Mutating a nanobody against an OmpR/PhoB-type domain

Target, an OmpR/PhoB-type domain-containing protein from Enterobacterales: MPTEVYGFIINGCVIFNVEKRKLICYQDESADMAFSIKIVSLNDTQSRLLSFLLRNRGDDFIDKENIMESVWDDFGLSSSSQRLWQSVNDLRKKLFVVGVKNDIIINVHGAGYKIDDSQVLSLYAY

Starting nanobody: QVQLVESGGGLVQAGGSLRLSCAASGRTSDILAMGWFRQAQGKEREFVATIVWSVGRTYYTNSVKGRFTISRDDATNTVYLQMNSLKPEDTAIYYCAAYLPDPSDTGPIGDAKKYWGQGTQVTVSS

Co-folded model of the target and the binder:
Amino acid sequence: MPTEVYGFIINGCVIFNVEKRKLICYQDESADMAFSIKIVSLNDTQSRLLSFLLRNRGDDFIDKENIMESVWDDFGLSSSSQRLWQSVNDLRKKLFVVGVKNDIIINVHGAGYKIDDSQVLSLYAY
Amino acid sequence: QVQLVESGGGLVQAGGSLRLSCAASGRTSDILAMGWFRQAQGKEREFVATIVWSVGRTYYTNSVKGRFTISRDDATNTVYLQMNSLKPEDTAIYYCAAYLPDPSDTGPIGDAKKYWGQGTQVTVSS
């Protein structure tokens, strides 16, 4: 059984497709019978950041130096705590706009971030 | 662009069954969902069923739950609607719909665009 993670379901309703760098909401919970699909696109760095956070969501917290290394430094980009903070804020805004109304990214003061694991499921390809 | 070709409509007695098919061609790798709408004479086009392409999650309008089943074949980009226990009020033109990202969207935020087939008539006689 192949176990390649290709994306995530967030808050039960939003799909993050890692390869396509898209957040997609498929559901209107109201009685509106004209289902609409919202799409929010991520740039390369944002997609890598979100993917890294979600892949490591089982940890007590995700160390900010490891995030900066995996998302920026390993790709030849400069990193800083301020750049990380701004990128997380930008991700929060995009998650909210697409339909994730409860913030899943939790600050661990001075150390990094934690993911509310209860809101996230991995999607596997064969 | 995507082209949708419906088949399987016709005349059937109440209590009977029909199976609709819709094959997609063109930009099929971007399909987010496919489904069915219907329009009875003198009424607005209404949602019937949708299947999310990536995960197979299905949605139905209340009046068809338990009687209609939507399914897909990824290999042929085809969606099916199995309609059982048909009633005269199911009489309508049935339209296949496909949801794709709108290629004219240049920003990071957008709604999926619906593409329509030409429709197939289903008539249920009492």

The site is a largely hydrophobic surface that includes the target's Ile15, Tyr26, Phe35, Ile37 and Ile39. The nanobody's CDR3 loop pairs with the target strand from Ile37 to Ser41 through backbone hydrogen bonds, while CDR1, CDR2 and part of the framework cover the surrounding surface.

All structures and binding outcomes here are computed estimates, untested by experiment. Numbering is sequential along each chain and follows no antibody scheme. Each step mutates the best nanobody so far, called the reference, and is compared with it.

Step 1. Do Val52Tyr in CDR2 and Gly110Ile in CDR3 compromise recognition of the target? Result: Yes, predicted recognition is severely compromised. In the reference, Val52 rests against target Tyr26 and Gly110 pairs with the backbone of target Ile39. The mutant cannot be placed reliably, so its contacts offer no explanation, though the added bulk may cause crowding. The reference stays.

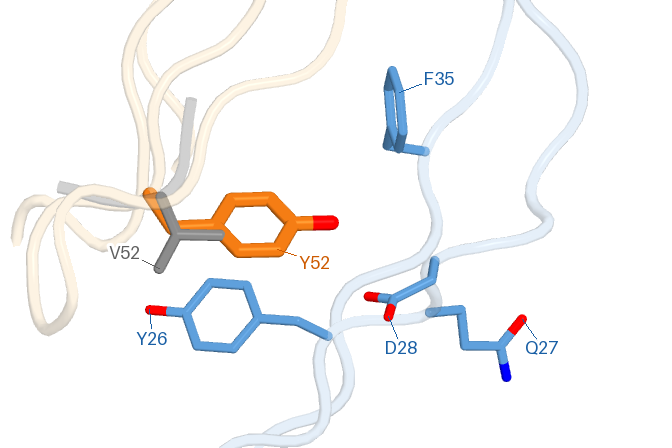
Val52Tyr, with the old side chain gray, the new one orange, and target Tyr26, Gln27, Asp28 and Phe35 blue. In every panel, a dashed line is a polar contact in that particular model; the description keeps to bonds found in a majority of the models.

Step 2. Is the interaction likely to be reinforced by Val52Pro, Arg57Ile and Pro108Asp? Result: No, it is predicted to stay about as it is. In CDR3, Asp108 keeps the backbone bond to target Ser41 and adds a salt bridge to target Lys94. In CDR2, Pro52 still meets target Tyr26, but Ile57 loses arginine's hydrogen bond to target Gly12. Gain and loss may cancel, and nothing is kept.

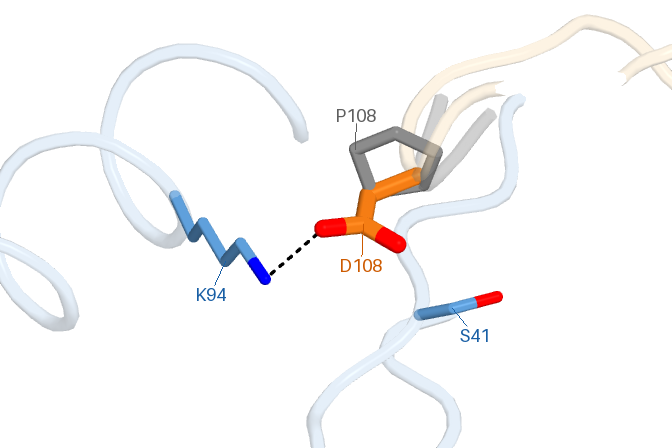
Pro108Asp beside target Ser41 and Lys94.

Step 3. Do Ala33Tyr, Val52Pro and Pro101Tyr make this nanobody a weaker binder? Result: Yes, much weaker by prediction. Ala33 in CDR1 originally grazes target Ile37, while Val52 and Pro101 lie against target Tyr26 and Ile39. No dependable arrangement emerges for the mutant, which is dropped. Position 33 may lack room for a ring, but its effect is not isolated.

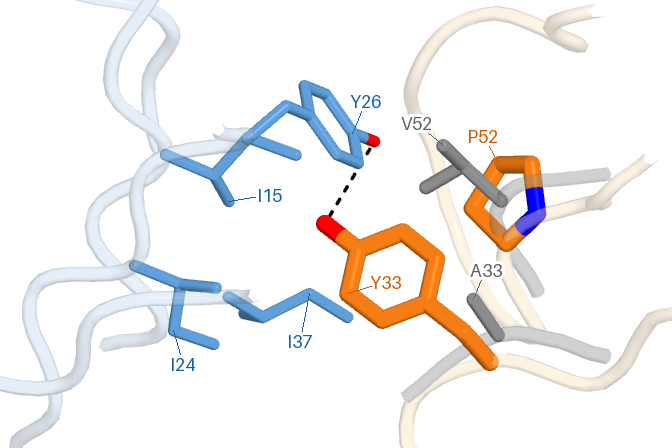
Ala33Tyr and Val52Pro with target Ile15, Ile24, Tyr26 and Ile37.

Step 4. How is binding affected by Pro108Asp, Ile109Val and Asp111Ile, all in CDR3? Result: Positively, in the prediction. Asp108 again forms a salt bridge with target Lys94, and the smaller Val109 preserves contact with target Val40 and Val97. Ile111 settles against target Lys38, which aspartate only brushes, perhaps using the lysine's hydrocarbon stem. All three mutations enter the reference.

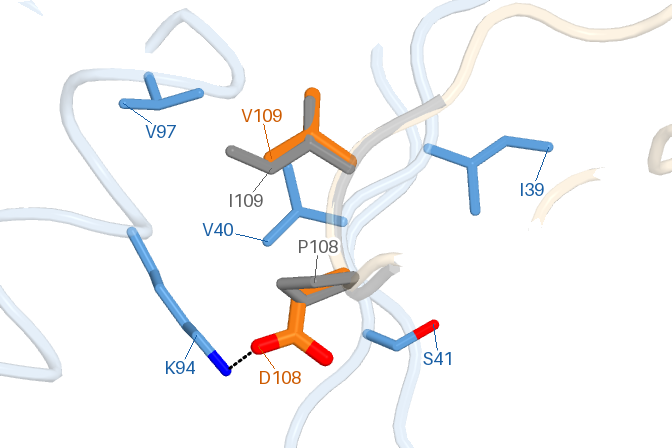
Pro108Asp and Ile109Val with target Val40, Ser41, Lys94 and Val97.

Step 5. Do Pro101Tyr, Asp108Glu and Gly110Tyr compromise recognition? Result: No, modelled recognition is essentially unaffected. Tyr101 leaves target Ile39 for target Lys20 and Lys22, while Tyr110 covers that isoleucine and keeps its backbone bond to it. Glu108 retains the salt bridge to target Lys94. The contacts seem to be redistributed without net benefit, and the reference stands.

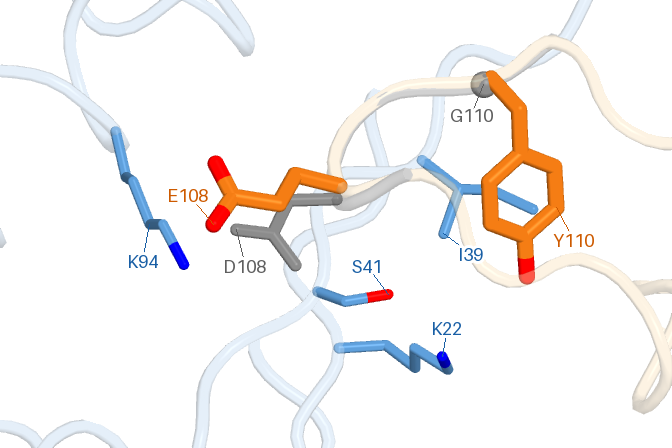
Asp108Glu and Gly110Tyr with target Lys22, Ile39, Ser41 and Lys94.

Step 6. Is the interaction likely to be reinforced by Tyr59Asn in CDR2 and Tyr99Asn in CDR3? Result: No, it is predicted to be undermined. Both tyrosines press against target Phe35, and neither asparagine does. Asn59 has no lasting contact, and Asn99 keeps only target Ile37. Small polar groups seem poor substitutes for rings around this phenylalanine, and neither is kept.

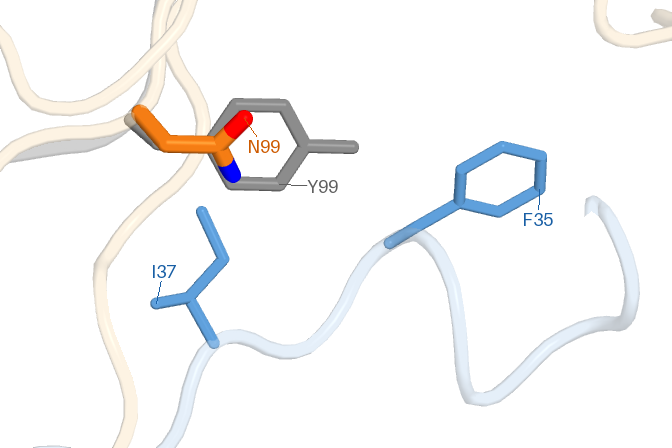
Tyr99Asn beside target Phe35 and Ile37.

Step 7. Do Thr50Val in CDR2 and Gly110Glu in CDR3 make the nanobody a weaker binder? Result: No, a stronger one is predicted. Val50 touches target Phe35 as threonine does, with a methyl replacing the hydroxyl, which plausibly suits the ring. Glu110 keeps the backbone bond to target Ile39 and adds packing that glycine cannot supply. Either could be responsible, and both are carried forward.

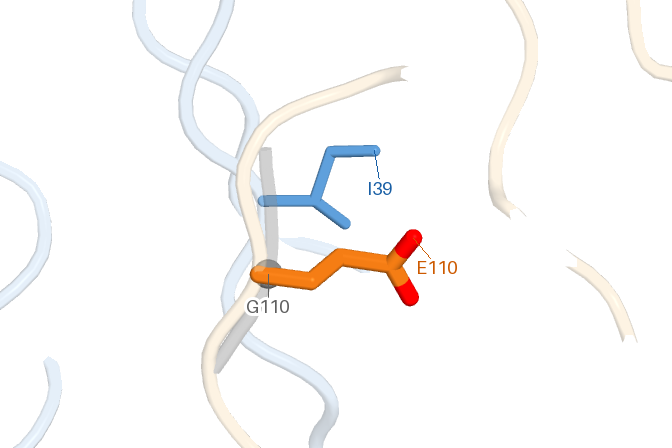
Gly110Glu beside target Ile39.

Step 8. How is binding affected by Ser29Asp, Val52Phe and Ser54Glu? Result: Negatively, as modelled. Phe52 extends from target Tyr26 to target Phe35 and Ile37, and positions 29 and 54 keep their backbone bonds to target Lys20 and Tyr6. Binder Asp30 loses its salt bridge to that lysine, but with packing gained elsewhere, the contacts do not clearly explain the decline. The set is discarded.

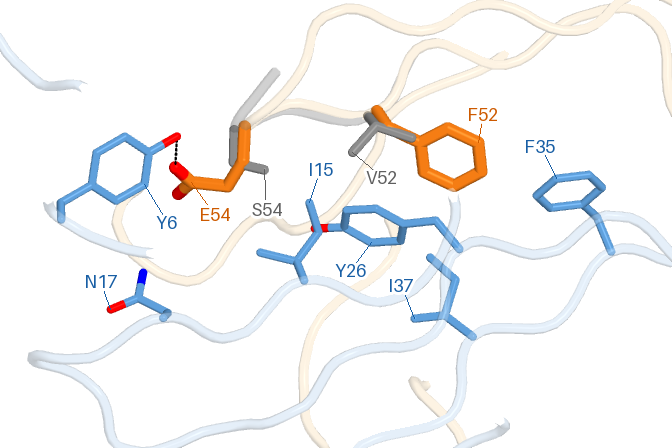
Ser54Glu and Val52Phe with target Tyr6, Tyr26, Phe35 and Ile37.

Step 9. Do Ala33His, Arg57Ser and Glu110Asp compromise recognition? Result: Yes, computed recognition suffers badly. In the reference, Ala33 skims target Tyr26 and Ile37, Arg57 bonds to target Gly12, and Glu110 lies along target Ile39. The mutant has no trustworthy placement and is dropped. As in step 3, a ring at position 33 is a possible but unproven cause.

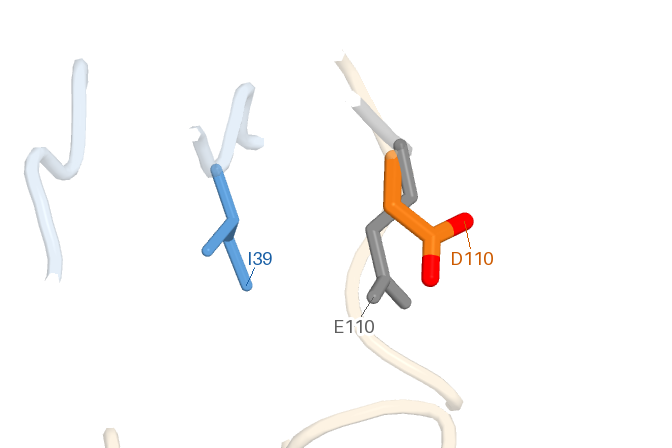
Glu110Asp beside target Ile39.

Step 10. Is the interaction likely to be reinforced by Val52Ile, Asp108Glu and Ile111Pro? Result: No, it is expected to be undermined. Ile52 gains target Phe35, but Glu108 loses target Ser41 and Lys94, touching target Val97 instead, and Pro111 gives up target Lys38. Since Glu108 holds both bonds in step 5, proline may be distorting the loop. The reference is unchanged.

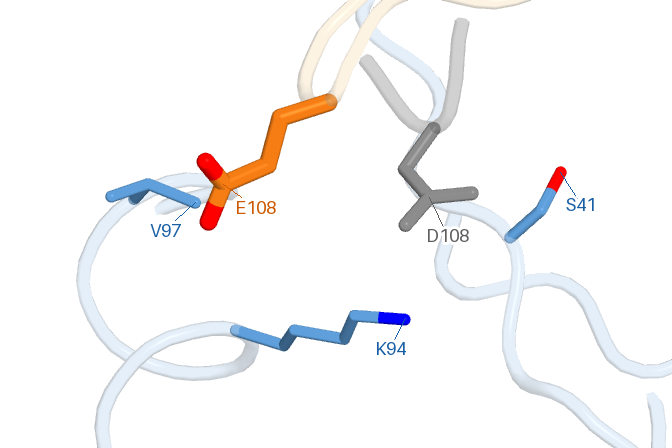
Asp108Glu with target Ser41, Lys94 and Val97.

Step 11. Do Ser29Gln, Leu32Gly and Val52Thr make the nanobody a weaker binder? Result: Yes, predicted binding is far weaker. Glycine strips away CDR1's packing against target Ile37 and Ile39, and Gln29 loses target Lys20, although Thr52 still meets target Tyr26. Binder Asp30, Ser54 and Asp108 also lose polar bonds, suggesting a loosening across all three loops. Nothing is kept.

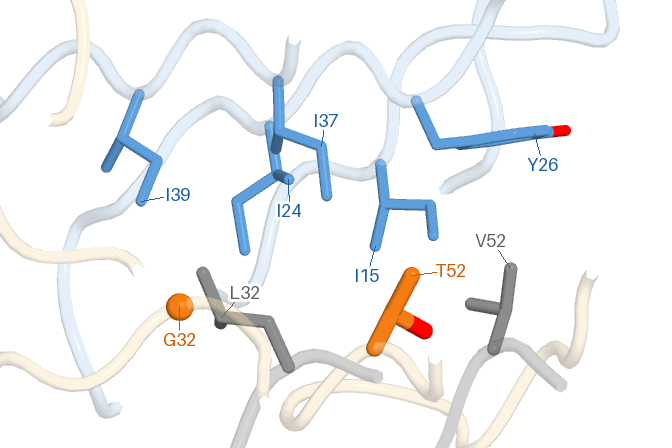
Leu32Gly and Val52Thr with target Ile24, Tyr26, Ile37 and Ile39.

Step 12. How is binding affected by Ser29Asp and Ser54Glu alone? Result: It isn't, really, according to the prediction. Asp29 keeps the backbone bond to target Lys20, and Glu54 trades a hydrogen bond to target Tyr6 for packing. Binder Asp30 again loses its salt bridge, which therefore seems dispensable. This implicates Val52Phe, in that particular combination, in step 8's decline. The reference stays.

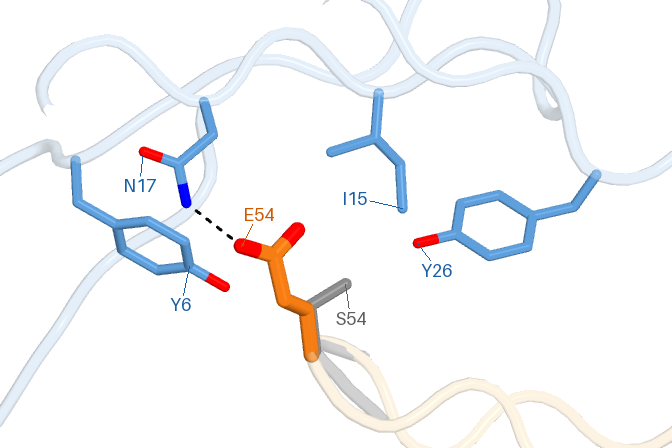
Ser54Glu with target Tyr6, Ile15, Asn17 and Tyr26.

Step 13. Do Pro101Trp and Val109Lys in CDR3 compromise recognition? Result: Yes, predicted recognition falls sharply. Trp101 meets target Lys22 instead of target Ile39, while Lys109 loses valine's snug contact with target Val40 and Val97. A positive charge probably fits poorly on this hydrophobic patch near target Lys94, though the bulky tryptophan may share the blame. Both are discarded.

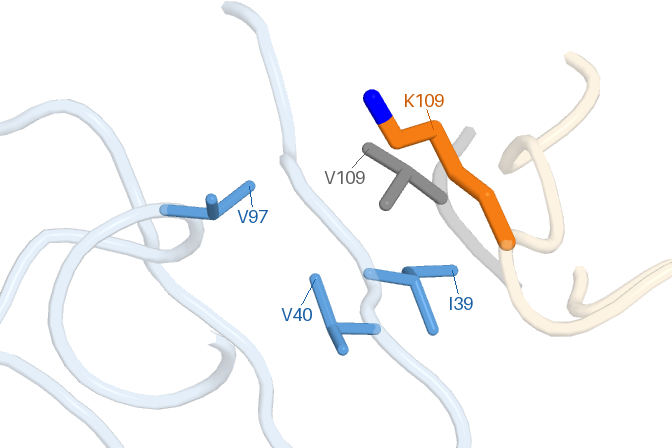
Val109Lys with target Ile39, Val40 and Val97.

Step 14. Is the interaction likely to be reinforced by Val50Thr, Ser54Asp and Ile111Arg? Result: No, the modelled interaction is undermined. Thr50 returns a hydroxyl to the vicinity of target Phe35, and Asp54 loses the bond to target Tyr6. Arg111 still touches target Lys38, bringing like charges together. Binder Asp108 loses its bonds to target Ser41 and Lys94, perhaps because CDR3 shifts. The reference holds.

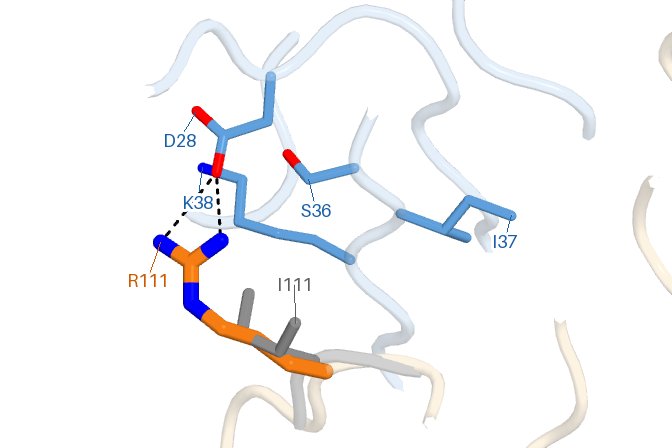
Ile111Arg with target Asp28, Ser36, Ile37 and Lys38.

Step 15. Do Asp108Glu, Val109Leu and Glu110Gln make the nanobody a weaker binder? Result: No, predicted binding is about unchanged. Glu108 still touches target Lys94 but lacks the salt bridge and the bond to target Ser41. Gln110 retains only its backbone pairing with target Ile39. Leu109 keeps valine's contacts and adds target Lys38, which may compensate. None is adopted.

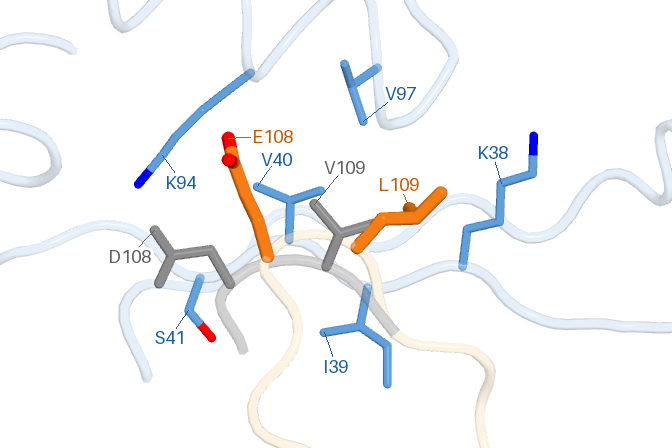
Val109Leu and Asp108Glu with target Lys38, Val40, Ser41, Lys94 and Val97.

Step 16. How is binding affected by Leu32Val, Val52Phe and Gly107Asp? Result: Positively, as computed. Position 32 moves from target Tyr26, Ile37 and Ile39 to target Ile24, while Phe52 exchanges target Tyr26 for a cluster of target Ile15, Ile24, Phe35 and Ile37. Asp107 makes no stable contact. Given step 8, the smaller residue at 32 may be making room for the ring, although no variant isolates this. All three join the reference.

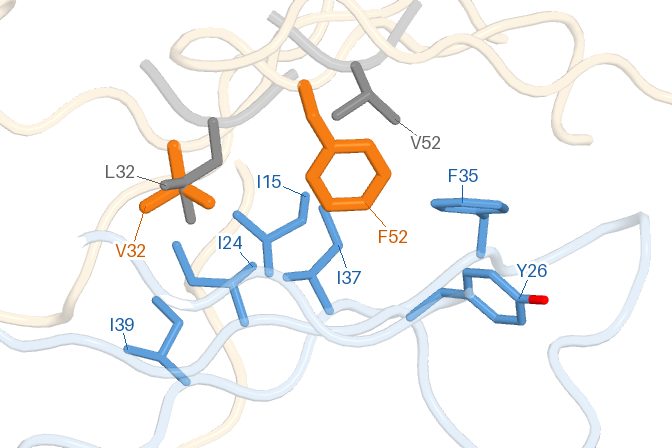
Val52Phe and Leu32Val with target Ile15, Ile24, Phe35 and Ile37.

Step 17. Do Phe52Ile and Leu100Tyr compromise recognition? Result: Yes, recognition is predicted to be greatly compromised. Ile52 abandons the hydrophobic cluster and touches only target Tyr26. In CDR3, Tyr100 loses leucine's faint contact with target Ile39, and binder Asp108 loses its bond to target Ser41. Removing the ring at 52 is a plausible cause, though Tyr100 may contribute. Neither is kept.

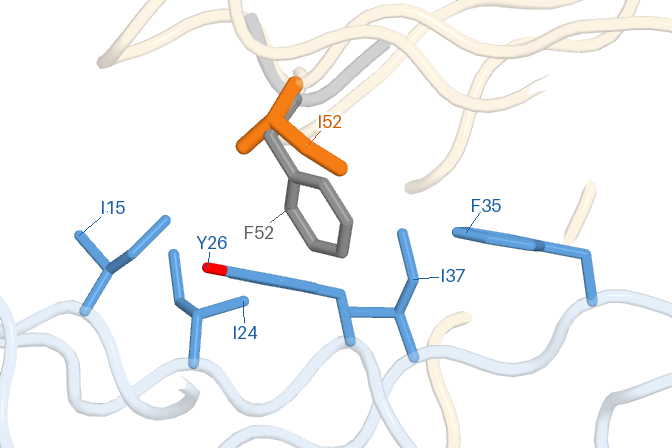
Phe52Ile with target Ile15, Ile24, Tyr26, Phe35 and Ile37.

The best design overall is the one from step 16: QVQLVESGGGLVQAGGSLRLSCAASGRTSDIVAMGWFRQAQGKEREFVAVIFWSVGRTYYTNSVKGRFTISRDDATNTVYLQMNSLKPEDTAIYYCAAYLPDPSDTDDVEIAKKYWGQGTQVTVSS

It carries Leu32Val, Thr50Val, Val52Phe, Gly107Asp, Pro108Asp, Ile109Val, Gly110Glu and Asp111Ile. Its interface is modelled with confidence, and its predicted binding is far better than that of the starting nanobody.

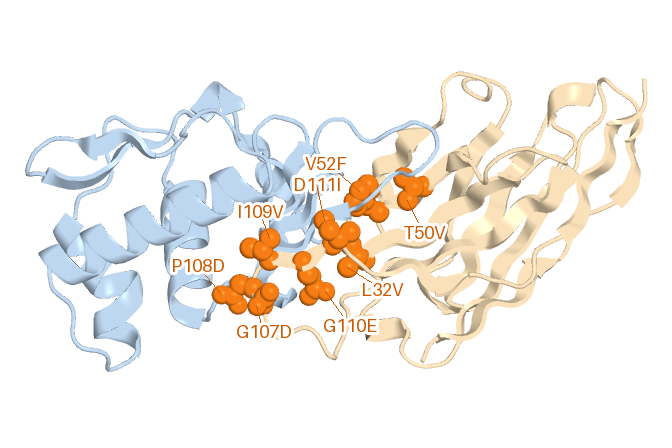
The final complex, with the target pale blue, the binder pale orange and the side chains that differ from the start as orange spheres.

The predictions favor a binder that covers the target's hydrophobic face with aromatic and aliphatic side chains. Binder Phe47, Val50, Phe52, Tyr59 and Tyr99 surround target Phe35, and Phe52 also reaches target Ile15, Ile24 and Ile37. That ring is favored in the design with valine at 32, so these two positions are best chosen together.

They also favor CDR3 backbone pairing, from binder positions 108, 110 and 112 to target Ser41, Ile39 and Ile37. The preferred side chains are aspartate at 108 facing target Lys94, an aliphatic residue at 109 against target Val40 and Val97, and isoleucine at 111 along target Lys38. Position 110 carries glutamate, though tyrosine and glutamine appear tolerated.

The changes to avoid in the binder, each seen only alongside other mutations, are rings at 33, glycine at 32, isoleucine in place of Phe52, small polar residues at 59 and 99, positive charges at 109 or 111, and proline at 111. Adding acidic side chains at 29 and 54 brings no predicted gain.